Student: The target is a nuclear transport factor 2 family protein from Streptomyces: MTRMQAGDLSGALEMVDEEAVWQEAETLPWSGQWRGPDGFARLEGAINVSAEMTVRDYAIVEAGEVVEMRLNLEFVSRKSGRRLPMEVVEHYTVREGKIHGANAFYKDTQAVNDLVKHG

The starting binder is a nanobody, numbered sequentially along its chain: EVQLVESGGGLVQPGGSLRLSCAASGFDFDDYLMSWVRQAPGKGLEWVATIWGDGSNTDYVDSVQGRFTISRDNAKKSLYLQMNSLRAEDTAVYYCARLLYNMFFGPFQDDKRGQGTLVTVSS

How does it sit?

Tutor: All structures and outcomes here are computed predictions, untested by experiment. CDR3 supplies most of the interface. Binder Y101 lies among target M53, V55, L71 and L73 and hydrogen-bonds to E90, while binder M103 and F104 meet target W22 and E44. From the other loops, L33 and W52 rest against target Y58.

Student: What does F104G/P107L do?

Tutor: It is predicted to bind better and becomes the working design. Binder G104 gives up the ring's packing and a backbone hydrogen bond to target Y92. Binder L107 keeps proline's contacts with target Y58 and M69 and adds V55. Extra hydrophobic contact or a freer loop may help, but neither edit is isolated.

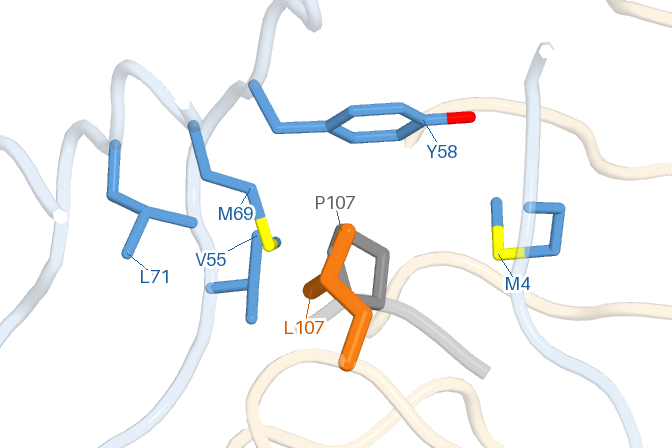
P107L is shown with the old side chain gray, the new one orange, and target residues including V55, Y58 and M69 blue. Throughout, dashed lines are the polar contacts of just the one model drawn; a bond that most other predictions lack is treated as absent in the text.

Student: And Y101W/F105L?

Tutor: This candidate is far inferior by the score. It has no reliable placement, so its contacts are unknown. Tryptophan lacks the hydroxyl that binder Y101 offers target E90, which may matter.

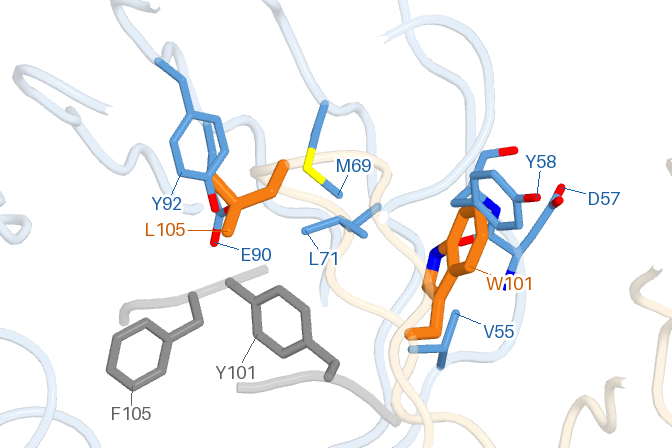
Y101W/F105L is overlaid on the earlier pose, near target L71, E90 and Y92.

Student: What about F105L/D110F?

Tutor: It comes out ahead in the prediction and is carried forward. Binder L105 keeps target L9 and L13, trading A12 for E44. Binder F110 reaches target M4 and A6, where aspartate had no steady partner. The nanobody also shifts, forming CDR1 hydrogen bonds to target E74 and R56, so the benefit may be distributed.

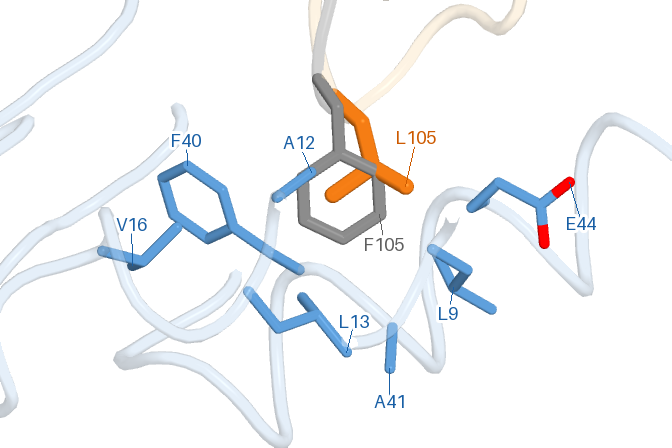
F105L appears with target L9, L13 and E44.

Student: How does G106A/F110L fare?

Tutor: It underperforms heavily in silico. Binder A106 keeps its backbone bond to target Y92 and adds contact with F40, but binder L110 loses target M4 and A6. The pose moves, and those CDR1 bonds disappear.

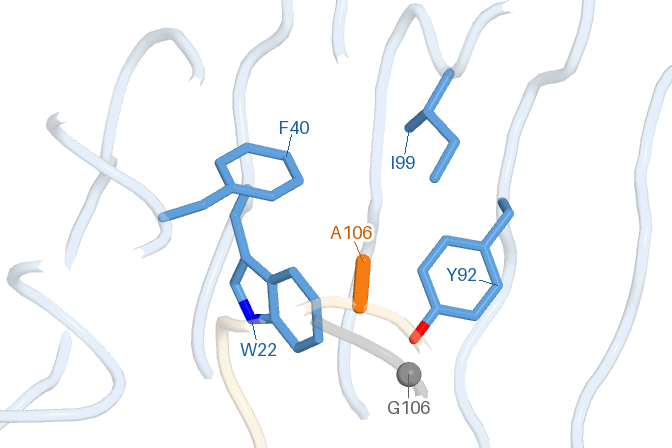
G106A is drawn beside target F40 and Y92.

Student: And N102F/F110Y?

Tutor: This pair is superior by the score, giving a new working design. Binder F102 meets target E44 as asparagine did, while binder Y110 only grazes target M4 and Q5. Those contacts hardly explain the gain, though elsewhere binder Y32 adds a hydrogen bond to target T54.

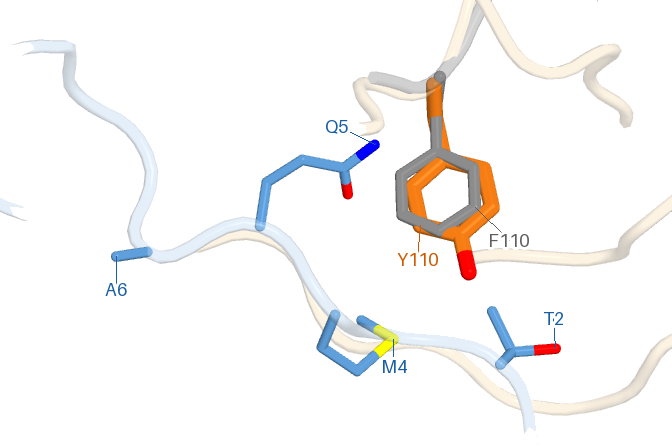
F110Y is shown near target M4, Q5 and A6.

Student: What happens with D59G/L105S?

Tutor: It is expected to be a much weaker binder, and its pose is uncertain. Binder D59 had no stable contact, whereas L105 covered target L9 and L13. Small, polar serine probably suits that greasy patch poorly.

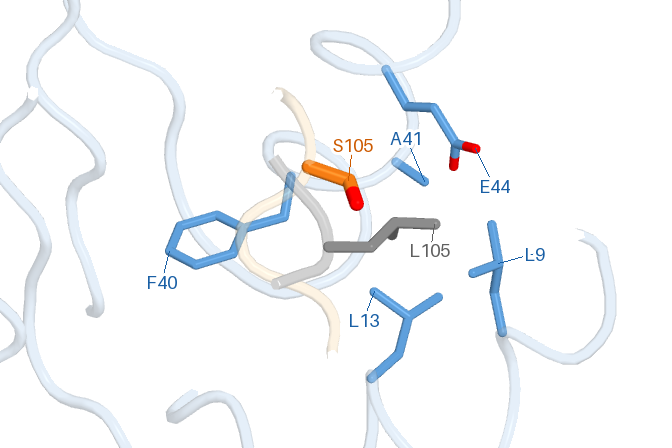
L105S appears with target L9, L13 and F40.

Student: What about G26A/G104V?

Tutor: It comes out behind in the prediction. Binder V104 presses against target W22, F40, L43 and E44, which glycine only skimmed. However, binder A26 loses a backbone hydrogen bond to target R83, and binder Y101 loses its bond to target Y92. Filling space may not repay those losses.

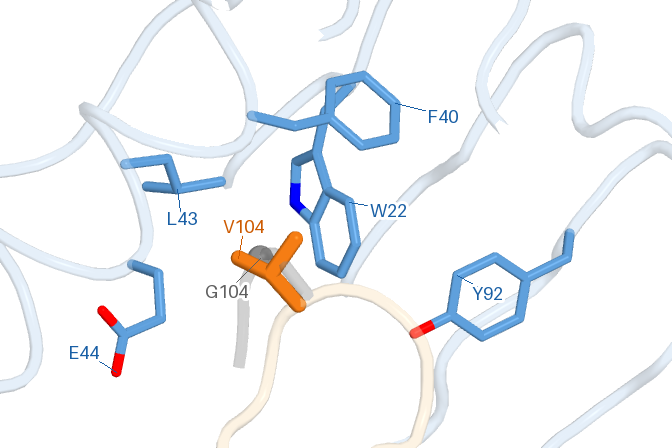
G104V is drawn among target W22, F40 and L43.

Student: And M103L/F108I?

Tutor: Predicted binding is far worse. Binder 103 keeps target W22 but exchanges I47, M53, V88 and Y106 for F40 and L43. Binder 108 leaves target V55, Y58, M69 and L71 for M4. Both replacements are hydrophobic, suggesting that shape matters too.

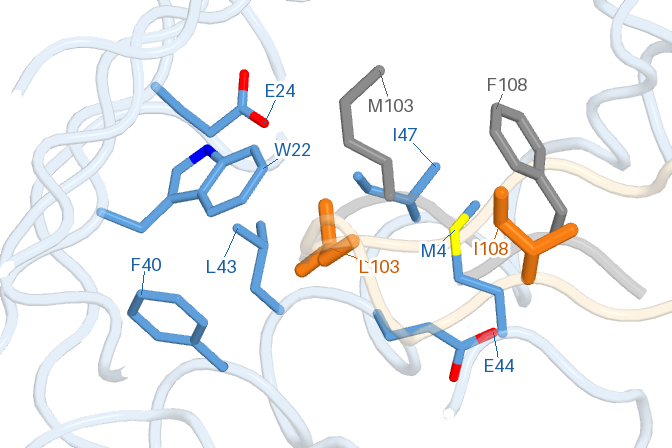
M103L/F108I is shown with target M4, W22, F40 and L43.

Student: How about D31P/R98Y?

Tutor: By the score, it is far inferior. Binder Y98 removes a positive charge near target R83 and touches T54. But binder P31 loses the salt bridge to target R56, and binder L33 loses its backbone bond there, plausibly outweighing any relief.

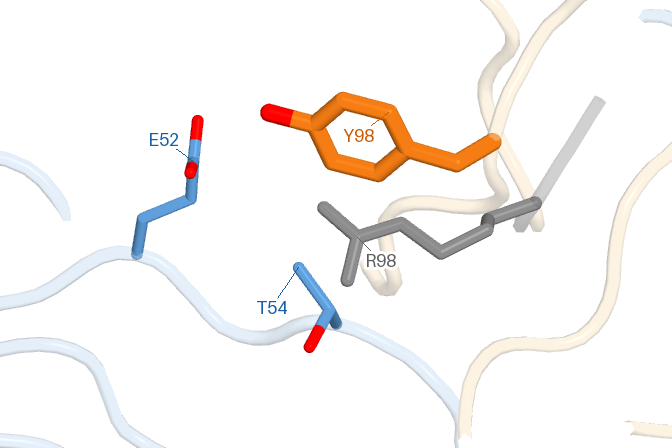
R98Y appears beside target E52 and T54.

Student: What does D59E/F108K do?

Tutor: It falls far behind in the prediction. Binder E59 merely brushes target Y58. Binder K108 abandons phenylalanine's hydrophobic patch, only grazing target G7, and the pose changes. Burying a charge in that patch would probably be costly.

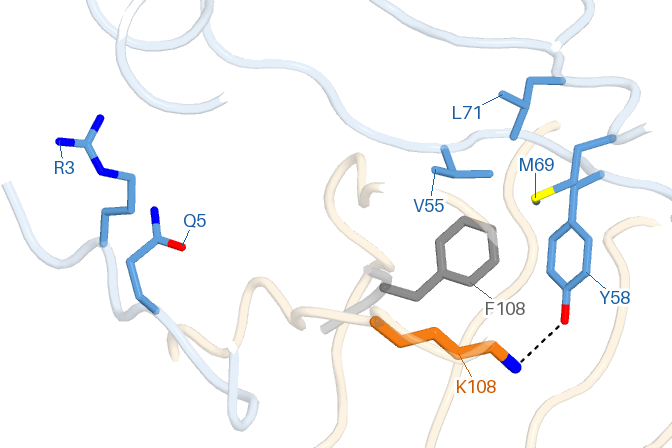
F108K is drawn with target V55, Y58, M69 and L71.

Student: And L100N/F102N?

Tutor: This candidate is predicted to bind much worse. Binder N100 loses leucine's contact with target E52, while binder N102 still meets target E44. Some CDR1 contacts vanish too, so the effect may spread beyond the edited loop.

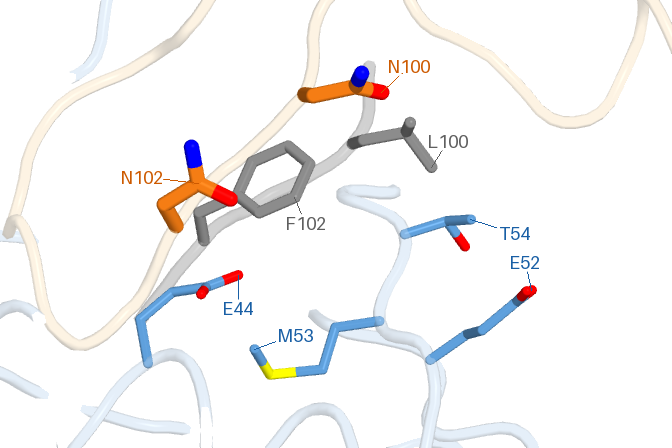
L100N/F102N is shown near target E44 and E52.

Student: How does F108Y/Y110W compare?

Tutor: It underperforms in silico. Binder Y108 leaves the patch around target M69 and hydrogen-bonds to M4's backbone, while binder W110 rests on target A6. The added hydroxyl may draw the ring away from a more useful hydrophobic seat.

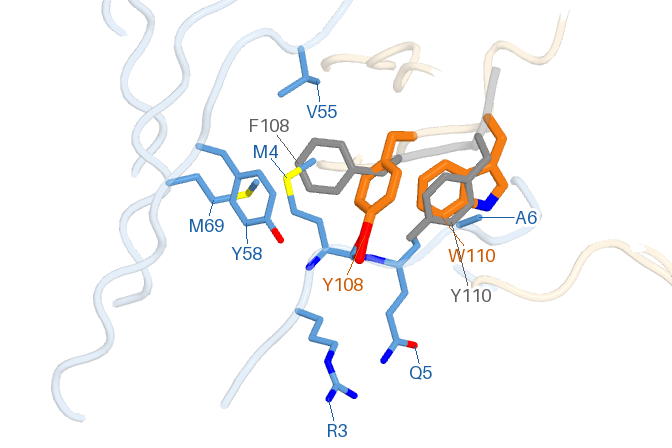
F108Y/Y110W appears with target M4, Q5, A6 and M69.

Student: What about M103L/L105Y?

Tutor: A much weaker binder is expected. Binder L103 loses methionine's reach to target M53, V88 and Y106. Binder Y105 leaves target L9, L13 and E44, scarcely reaching I99. The nanobody shifts and sheds CDR1 contacts, and either edit could be responsible.

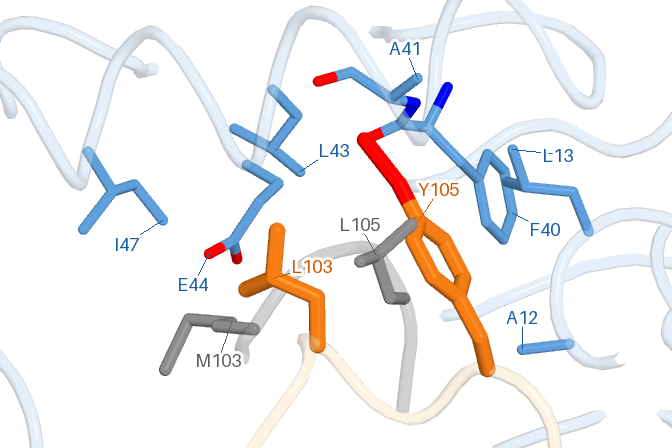
M103L/L105Y is drawn among target L13, L43, E44 and I47.

Student: And L100R/Q109Y?

Tutor: It comes out far behind in the prediction. Binder R100 forms a salt bridge with target E52 but approaches the like-charged R78. Binder Y109, like glutamine, makes only glancing contact. The pose moves and CDR1 changes partners, which may cancel the bridge's value.

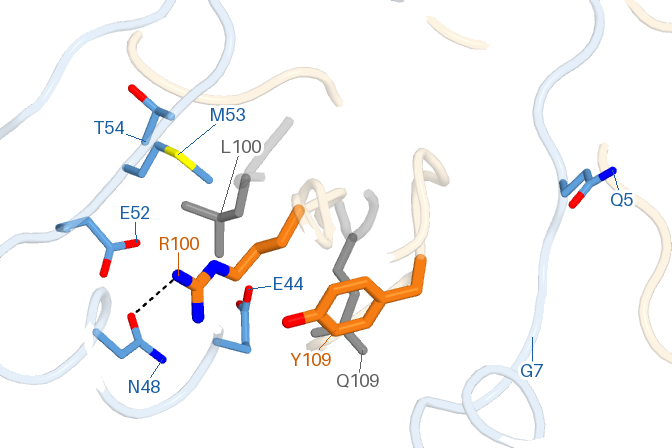
L100R/Q109Y is shown with target G7, E44 and E52.

Student: What happens with L99M/Y101W?

Tutor: It underperforms greatly in silico and cannot be placed with confidence. In the working design, binder L99 and Y101 pair their backbones with target V55 and M53. Both candidates containing W101 lack a dependable pose, suggesting the larger ring fits poorly, though it never appears alone.

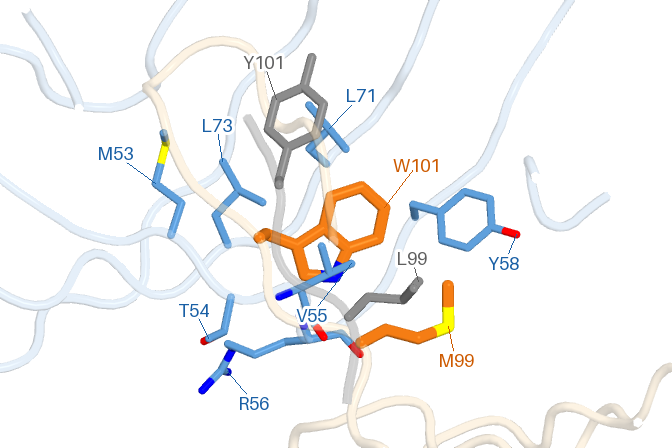
L99M/Y101W is overlaid on the earlier pose, near target M53, V55 and L73.

Student: How about L105M/F108L?

Tutor: It is predicted to bind far worse. Binder M105 keeps target L13 and gains A12 but loses L9 and E44. Binder L108 keeps target V55, Y58 and M69 but misses L71. The pose shifts, so even conservative swaps seem to disturb the fit.

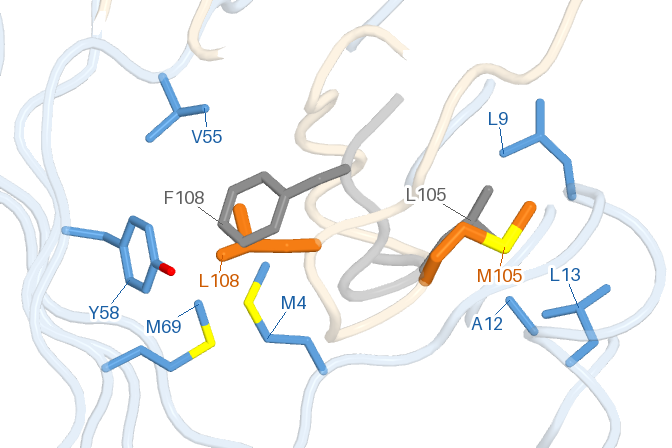
L105M/F108L appears with target L13, V55, Y58 and M69.

Student: Which design ranks highest overall?

Tutor: The one carrying N102F/F104G/F105L/P107L/D110Y relative to the start. It is predicted to bind far better than the starting design, with a confidently modelled interface: EVQLVESGGGLVQPGGSLRLSCAASGFDFDDYLMSWVRQAPGKGLEWVATIWGDGSNTDYVDSVQGRFTISRDNAKKSLYLQMNSLRAEDTAVYYCARLLYFMGLGLFQYDKRGQGTLVTVSS

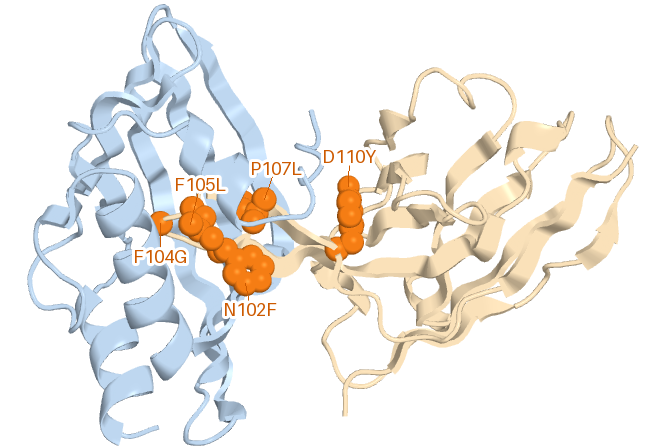
The whole complex shows the target pale blue and the binder pale orange, with side chains that differ from the start as orange spheres.

Student: What does this target want from a binder?

Tutor: Because the edits came in pairs, individual preferences are inferences. The predictions favor a closely fitted, hydrophobic CDR3: tyrosine at 101 bonding to target E90 and Y92, flexible methionine at 103 reaching target V88 and Y106, leucine at 105 against target L9 and L13, and phenylalanine at 108 over target V55, Y58, M69 and L71. Binder glycines at 104 and 106, leucines at 100 and 107, and aromatics at 102 and 110 accompany that fit.

They also favor backbone pairing from binder L33, L99 and Y101 to the target strand spanning M53 to R56, supported by binder D31's salt bridge and Y32's hydrogen bonds. They disfavor tryptophan at 101, leucine at 103, polar or reshaped side chains at 105 and 108, and new contacts that cost CDR1 its hold.